A nanobody against the UPF0102 protein CL3_25670, step by step

The first residue to notice on this target is a phenylalanine in a helix, a large aromatic side chain with alanines and charged residues for neighbours. The target is the bacterial UPF0102 protein CL3_25670, and the binder is a nanobody. Nothing here is measured: the structures are computed, and each change in binding reflects how favourably a structure prediction model rates that variant's interface.

Target sequence: MQEEKRRKGPAGRKSTRARGARHEELAAAFLEKQGYVILEKNFFCRTGEIDIIAREGDTLVFVEVKYRKDLAAGDPAEAVNERKQEKIRKAAAFYLYARGLSPEQPCRFDVVAILGSDFRLLRDAF
Starting nanobody: QVQLVESGGGLVQAGGSLRLSCAASGATRGFDISTWFRQAPGKEREFVAAVSENGRYITYLPSVKGRFTISRDNAKNTVYLQMSSLKPEDTAVYYCGGLGPISNSDEYLRLYWGQGTQVTVSS

Structure prediction before any mutation:
Amino acid sequence: MQEEKRRKGPAGRKSTRARGARHEELAAAFLEKQGYVILEKNFFCRTGEIDIIAREGDTLVFVEVKYRKDLAAGDPAEAVNERKQEKIRKAAAFYLYARGLSPEQPCRFDVVAILGSDFRLLRDAF
Amino acid sequence: QVQLVESGGGLVQAGGSLRLSCAASGATRGFDISTWFRQAPGKEREFVAAVSENGRYITYLPSVKGRFTISRDNAKNTVYLQMSSLKPEDTAVYYCGGLGPISNSDEYLRLYWGQGTQVTVSS
């Protein structure tokens, strides 16, 4: 059990972090099956975070994992909102800098949408 | 209809070992990804391990890495979780799962679960 987290879980409920970790690991395996090479999981920086960083061919892919128990909780295939997109793009830019990658590195932003038990890949989602 | 059946659970003393098995039936081919999760009383189901169909992608929950090994036997359509150096905090119901296609698209998979097998580690 990794720890809880250097932070505490939410009061009285299933920790969002623990739930995200469960889906992130399966999402990474799902992407590997699609031919992605998983480079990092849970990249975190001051400006944001990226759930999975992978490579598909020469393209560096930043992946957001979205989970919903059912459609009453929202459709995970819905577009990532603009504020979240901005945070992901800033974190991706920092990743390129921190890893010494060319600013001309081909990049793409994908989503793994999970509705209940159904996993779907949304390429080039934003 | 796809069915996953776990076996091999039981009561074991701390420091001991168990091997869990998960047999799949009703599927015409194996799953693209096989996985084990566990759930202790009062807690959420927790990822333990996953392995791809060709065995080349394997990942573990950090707290079990080095103690647990997931593997596949394709001839038997069976997935294993070898658990060693067991601790009381490993006590849980262990669930076998598999991700497989539900259409002709390999980009749309469904996660199936077994009924679970109890593992109890006494101190």

Both chains are numbered sequentially as shown. Mutated residues are always the binder's, and the partners they touch are always the target's. The phenylalanine is the target's F30, and in the starting model L109 of the binder's CDR3 packs on it. Nearby, Y57 in CDR2 covers the target's A28, A29, E32 and I38, D32 in CDR1 forms a salt bridge with the target's K33, and CDR3 runs along the target's strand residues D118 to L121. Each step below mutates the best design so far.

Step 1 makes four mutations: T59→S in CDR2, and L99→F, D106→T and E107→Q in CDR3. T59 hydrogen-bonds to the target's E25 and K41, L99 packs on F119, and D106 makes a backbone hydrogen bond to Q34. E107 pairs with L121 through the backbone, packs on it, and forms a salt bridge with R123. Describe how this variant binds the target compared with the best design so far.

Result: It is predicted to bind far more weakly, so the starting design stays. The model finds no placement it trusts, which leaves no new contacts to read. E107→Q removes the charge that pairs with the target's R123, a possible factor, but the four mutations can't be separated.

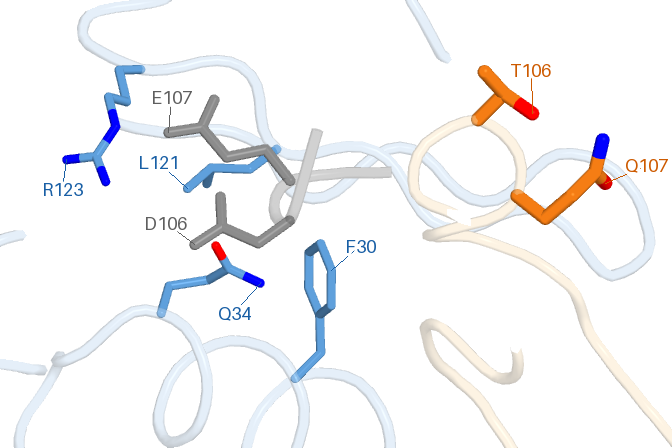
E107→Q and D106→T near the target's F30, Q34, L121 and R123, with the old side chains gray, the new ones orange and the target's residues blue; the variant is laid onto the earlier design's pose. Only one of the repeated predictions is pictured each time, with dashes for its possible hydrogen bonds; the text counts only contacts that most of the models share.

Step 2 returns to the starting design and makes D32→W in CDR1 with L109→V, R110→M and L111→S in CDR3. D32 packs on the target's K33 and forms a salt bridge with it. L109 packs on F30 and pairs with F119 through the backbone, R110 forms a salt bridge with D118, and L111 packs on L26, S117 and F119 while its backbone pairs with S117. What's the effect on binding to the target?

Result: Negative, and strongly so by prediction; the starting design is kept. The variant has no reliable modelled position. Two charged residues with opposite charges across from them become uncharged, which plausibly hurts, though no single mutation can be blamed.

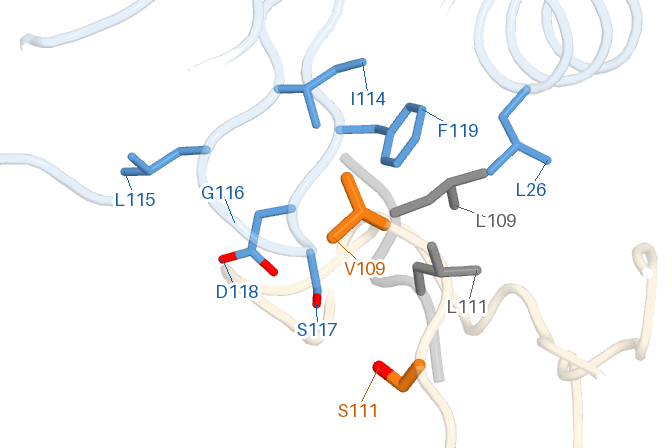
L109→V and L111→S near the target's L26, S117, D118 and F119, with the variant laid onto the earlier design's pose.

Step 3 makes one mutation, E107→Y in CDR3. As before, E107 pairs with the target's L121 through the backbone, packs on it, and forms a salt bridge with R123. Tighter or looser binding after E107→Y?

Result: Much looser, the model predicts, and the starting design remains the best. No dependable pose comes out, so the contacts can't explain the loss. Tyrosine can't replace the negative charge facing R123, and in this setting that may matter.

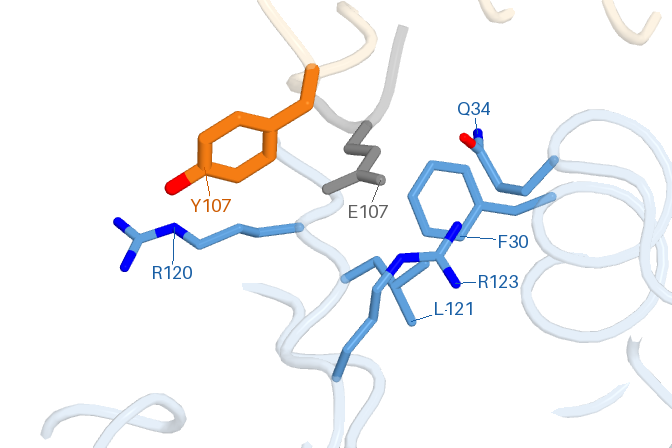
E107→Y near the target's Q34, R120, L121 and R123, with the variant laid onto the earlier design's pose.

Step 4 makes L109→V alone. L109, in CDR3, packs on the target's F30 and pairs with F119 through the backbone. Can you tell me, please, whether binding to the target gets worse or better?

Result: Better, most likely, and V109 is carried forward. V109 keeps both of the old contacts, so the gain doesn't show at the mutated position itself. Elsewhere, the binder's I102 now packs on the target's F30, K33 and Q34, while D106 loses its bond to Q34 and E107 its contacts with L121. The added packing by I102 may be what helps.

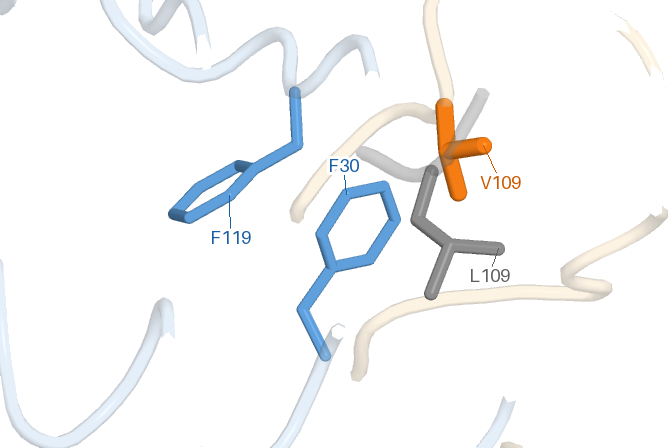
L109→V beside the target's F30 and F119.

Step 5 makes I33→R in CDR1 and L99→F, S103→T and Y108→H in CDR3. I33 packs on the target's A29, and L99 on F30 and F119. S103 comes only marginally near Q34, and Y108 packs on L115, D118, F119 and R120. Describe how this variant binds the target compared with the best design so far.

Result: It is expected to bind far more weakly, and the design with V109 stays. The model can't settle on a pose. I33→R puts a charge where a greasy side chain met an alanine, a likely burden, but the other three mutations may share in the loss.

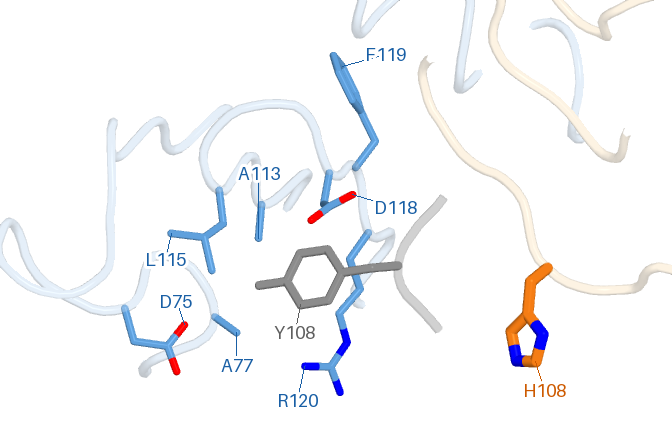
Y108→H near the target's L115, D118, F119 and R120, with the variant laid onto the earlier design's pose.

Step 6 makes G30→P and I33→V in CDR1, and D106→P and E107→Y in CDR3. G30 has no steady contact with the target, and I33 packs on A29. D106 now has a backbone hydrogen bond and a salt bridge to R120, while E107 has only slight contact with F119 and R120. What's the effect on binding to the target?

Result: Positive, by prediction, and all four mutations are carried forward. V33 packs on the target's A29 and F30, P106 makes a backbone hydrogen bond to Q34, and Y107 pairs with L121 through the backbone while packing on L121 and R123. P30 still touches nothing steadily. Y107's larger contact area may contribute, but the mutations arrive together. Step 3's E107→Y did badly on its own in the starting design, so its value seems to depend on its surroundings.

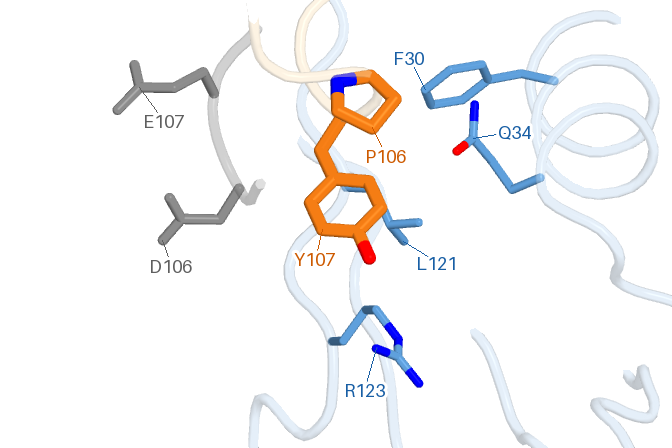
E107→Y and D106→P near the target's F30, Q34, L121 and R123, with the old binder laid onto the new pose.

Step 7 makes L99→W in CDR3. L99 packs on the target's F30 and F119. Tighter or looser binding after L99→W?

Result: Much looser, as modelled, so L99 stays. The variant gets no trustworthy pose. Tryptophan is far bulkier than leucine, and there may be no room for it between the two chains.

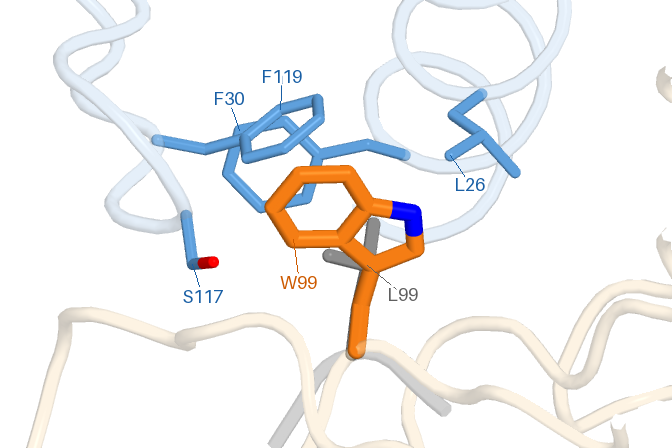
L99→W near the target's L26, F30, S117 and F119, with the variant laid onto the earlier design's pose.

Step 8 makes Y108→F in CDR3. Y108 hydrogen-bonds to the target's R120 and packs on it. Can you tell me, please, whether binding to the target gets worse or better?

Result: Most likely neither; the two are predicted to be about equal, and the best design so far keeps Y108. F108 loses the hydrogen bond and packs on the target's D118 instead. The ring seems to matter more here than the hydroxyl.

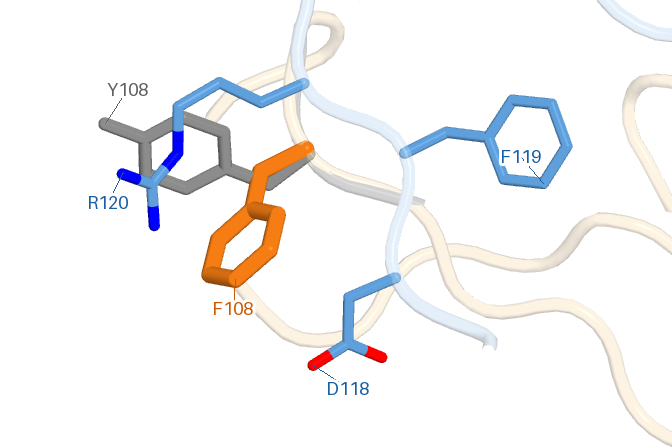
Y108→F near the target's D118, F119 and R120.

Step 9 tries the same position again with Y108→D, replacing the ring that packs on the target's R120 and hydrogen-bonds to it. Describe how this variant binds the target compared with the best design so far.

Result: It is predicted to bind far more weakly, and Y108 stays. D108 does form a salt bridge with the target's R120, but the packing is gone. The new charge pair apparently can't make up for the lost aromatic ring.

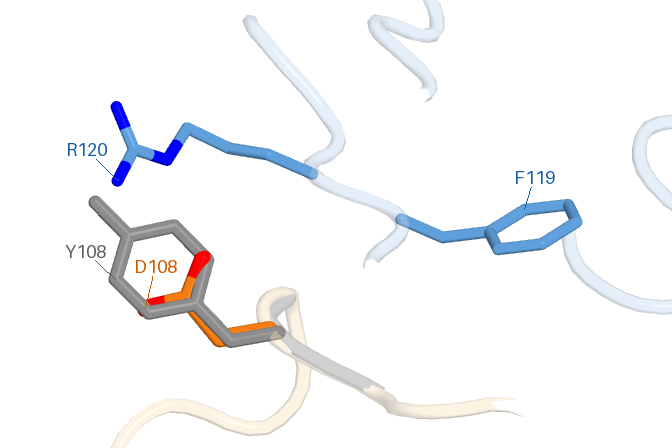
Y108→D near the target's F119 and R120.

Step 10 makes Y57→R in CDR2 with Y107→W, V109→A and R110→E in CDR3. Y57 packs on the target's A28, A29, E32 and I38 and hydrogen-bonds to K41. Y107 pairs with L121 and packs on L121 and R123, V109 packs on F30 and F119 and pairs with F119, and R110 forms a salt bridge with D118. What's the effect on binding to the target?

Result: Negative, and by a wide margin in the model's estimate; nothing is carried forward. R57 touches only E32. W107 keeps the old contacts and adds Q34, while A109 keeps its backbone pairing but no longer packs on F119. E110 sits close to D118, negative against negative, which is probably unfavourable. The combination doesn't show how much each mutation costs.

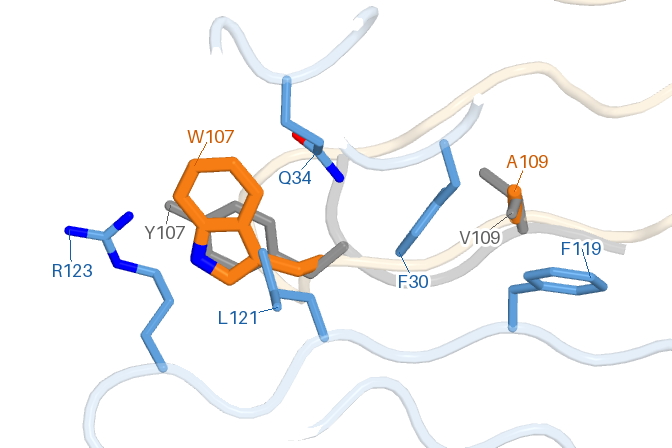
Y107→W and V109→A near the target's F30, Q34, F119, L121 and R123.

Step 11 makes Y57→R alone, at the CDR2 tyrosine that covers the target's A28, A29, E32 and I38 and hydrogen-bonds to K41. Tighter or looser binding after Y57→R?

Result: Much looser, by prediction, and Y57 stays. R57 packs on the target's E32 and forms a salt bridge with it, but loses the alanines, I38 and K41. The binder's D32 also loses its salt bridge with the target's K33. An arginine is probably a poor substitute for an aromatic ring over this largely greasy patch.

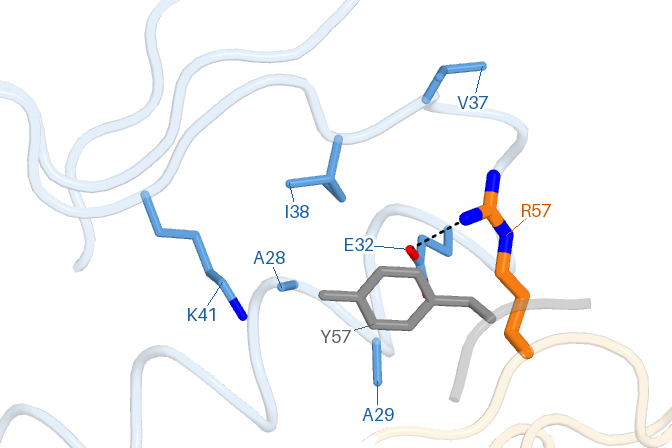
Y57→R near the target's A28, A29, E32, I38 and K41.

Step 12 makes N54→D in CDR2 and Y108→N, V109→P and L111→I in CDR3. N54 makes only fleeting contact with the target's E32, and Y108 bonds to and packs on R120. V109 packs on F30 and F119 and pairs with F119, and L111 packs on L26 and S117 and pairs with S117. Can you tell me, please, whether binding to the target gets worse or better?

Result: Far worse, most likely, and the best design so far is unchanged. No pose is reliable enough to interpret. Proline restricts the backbone, so V109→P may disturb the pairing with F119, but three other mutations come with it.

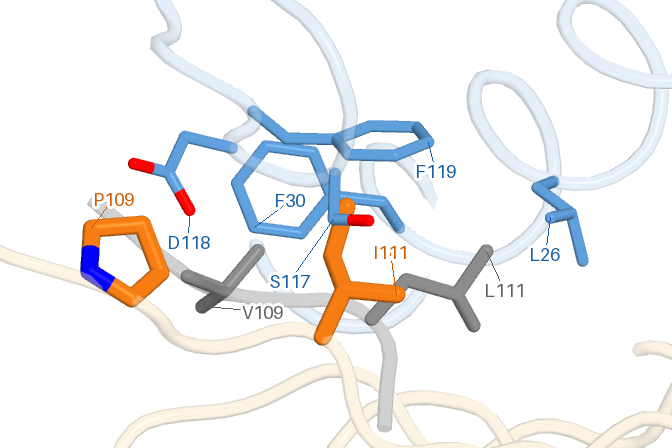
L111→I and V109→P near the target's L26, F30, S117 and F119, with the variant laid onto the earlier design's pose.

Step 13 makes V33→R in CDR1. V33 packs on the target's A29 and F30. Describe how this variant binds the target compared with the best design so far.

Result: It is expected to bind far more weakly, so V33 stays. The model gives no firm placement. A long, charged side chain is likely a poor match for an alanine and a phenylalanine.

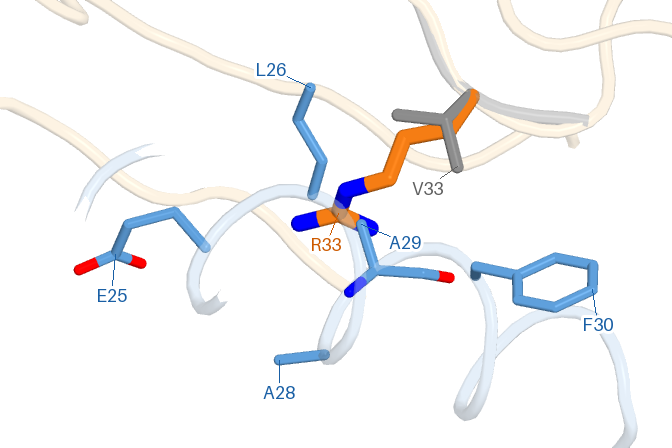
V33→R near the target's L26, A28, A29 and F30, with the variant laid onto the earlier design's pose.

Step 14 makes V33→M in CDR1, T59→L in CDR2, and Y108→I and R110→Q in CDR3. V33 packs on the target's A29 and F30, T59 hydrogen-bonds to E25 and K41, Y108 bonds to and packs on R120, and R110 forms a salt bridge with D118. What's the effect on binding to the target?

Result: Negative, with a large predicted loss; all four original residues stay. Again the variant can't be positioned with confidence. Leucine's side chain can't form hydrogen bonds, so T59→L may give up both of T59's partners, but the result belongs to the whole set.

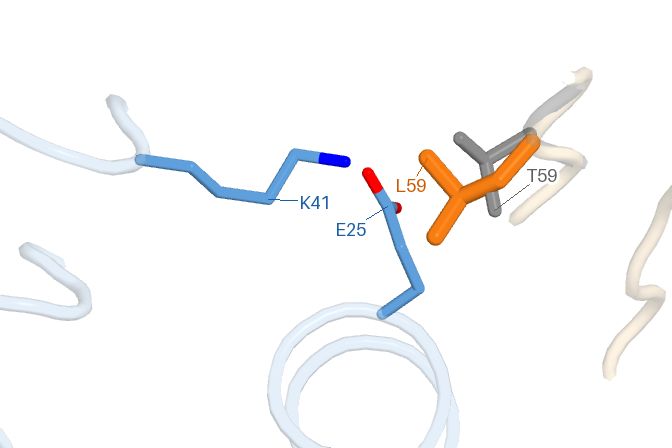
T59→L near the target's E25 and K41, with the variant laid onto the earlier design's pose.

Step 15 makes T35→Y in CDR1. T35 packs on the target's L26. Tighter or looser binding after T35→Y?

Result: Much looser, the model suggests, and T35 stays. There is no convincing pose to inspect. Tyrosine is much larger than threonine, and the likely problem is lack of space.

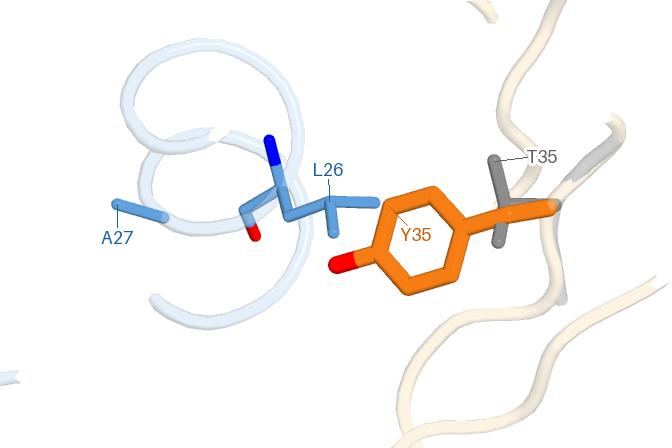
T35→Y near the target's L26 and A27, with the variant laid onto the earlier design's pose.

Step 16 makes Y57→F in CDR2 and Y107→F, Y108→K and V109→Q in CDR3. Y57 packs on the target's A28, A29, E32 and I38 and bonds to K41, and Y107 pairs with L121 and packs on L121 and R123. Y108 bonds to and packs on R120, and V109 packs on F30 and F119 and pairs with F119. Can you tell me, please, whether binding to the target gets worse or better?

Result: Far worse, most likely, and none of the four is kept. F57 keeps its packing but loses K41, and F107 keeps every contact. Q109 no longer packs on F119. K108 has no ring and sits close to R120, positive against positive, which may be a large part of the loss, though the set doesn't prove it.

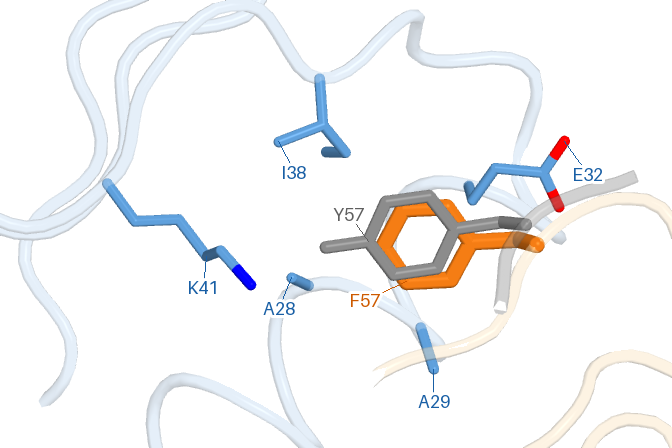
Y57→F near the target's A28, A29, E32, I38 and K41.

Step 17 makes V33→W in CDR1, T59→Q in CDR2, and Y108→M and R110→N in CDR3. The old residues are those of step 14: V33 on the target's A29 and F30, T59 bonded to E25 and K41, Y108 on R120, and R110 paired with D118. Describe how this variant binds the target compared with the best design so far.

Result: It is predicted to bind far more weakly, and the best design so far stands. The model offers no usable pose. R110→N gives up the charge opposite D118, one plausible cost among four.

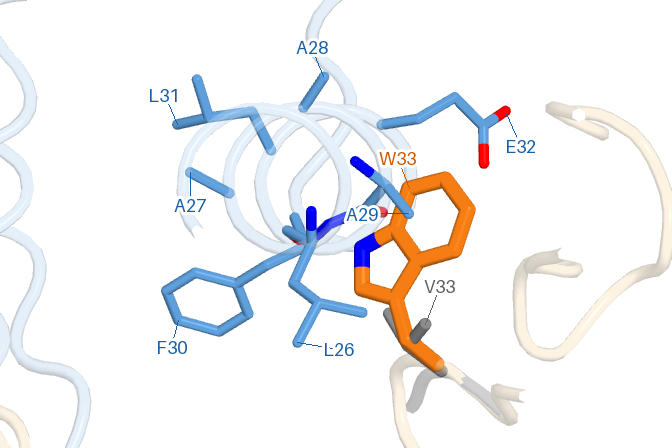
V33→W near the target's L26, A28, A29 and F30, with the variant laid onto the earlier design's pose.

Step 18 makes S52→T and N54→S in CDR2, and S103→N and L111→I in CDR3. S52 hydrogen-bonds to the target's E32, N54 only grazes E32, and S103 has no steady contact. L111 packs on L26 and S117 and pairs with S117 through the backbone. What's the effect on binding to the target?

Result: Neutral, by prediction, so the best design so far is left as it was. T52 packs on A29 instead of bonding to E32, and neither S54 nor N103 makes steady contact. I111 keeps the backbone pairing and packs on S117 and F119 rather than L26. Isoleucine is as greasy as leucine and similar in size, which may be why the swap is tolerated.

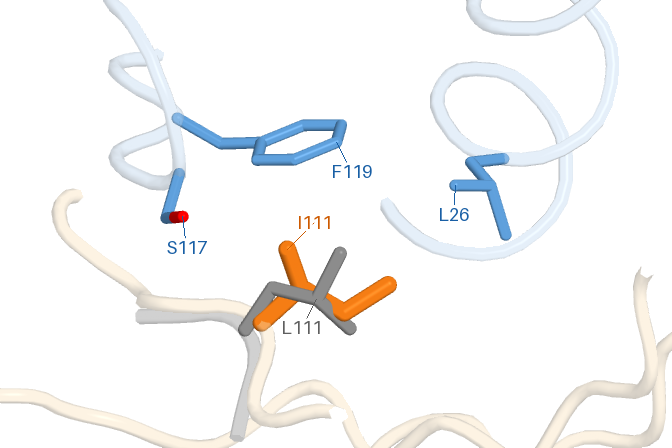
L111→I near the target's L26, S117 and F119.

The overall best is therefore the design from step 6, which carries G30→P, I33→V, D106→P, E107→Y and L109→V. It is predicted to bind far better than the starting nanobody, with a confidently modelled interface.

Best design: QVQLVESGGGLVQAGGSLRLSCAASGATRPFDVSTWFRQAPGKEREFVAAVSENGRYITYLPSVKGRFTISRDNAKNTVYLQMSSLKPEDTAVYYCGGLGPISNSPYYVRLYWGQGTQVTVSS

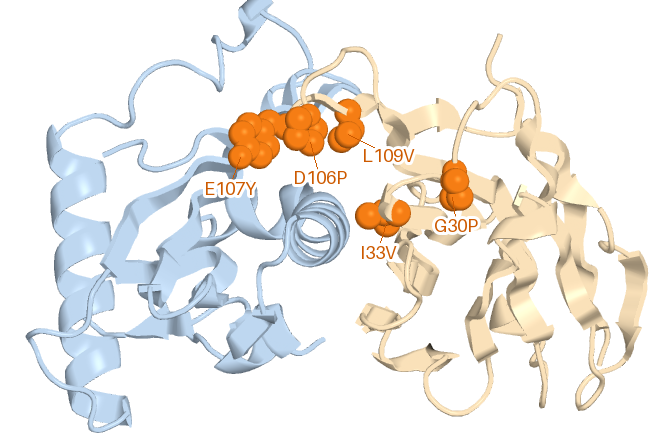
The whole final complex, with the target in pale blue, the binder in pale orange and the side chains that differ from the start as orange spheres.

What does this target want from a binder? The predictions favor greasy side chains of the right size around the target's L26, A29, F30 and F119. At 109, valine improves on leucine by itself. At 33, valine belongs to the best design and arginine alone is costly. Leucine at 99 and threonine at 35 are best left alone, since a large aromatic at either one is predicted to cost a great deal.

Two positions call for an aromatic ring. Tyrosine at 57 covers A28, A29 and I38, and arginine there fails even with a salt bridge to E32. At 108, tyrosine and phenylalanine are rated about equal, while aspartate fails.

Charges seem to help where they meet their opposites: D32 and E53 with the target's K33, and R110 with D118. This advice is less certain, because D32 and R110 were mutated only within groups. The same caution applies to T59, which bonds to E25 and K41. Tyrosine at 107 depends on context, and proline at 106 is untested alone. Position 111 appears to accept isoleucine, within a set rated neutral.

What the predictions advise against is a charge set against the greasy patch, a bulky ring where a small side chain fits, and a new salt bridge bought by giving up aromatic packing.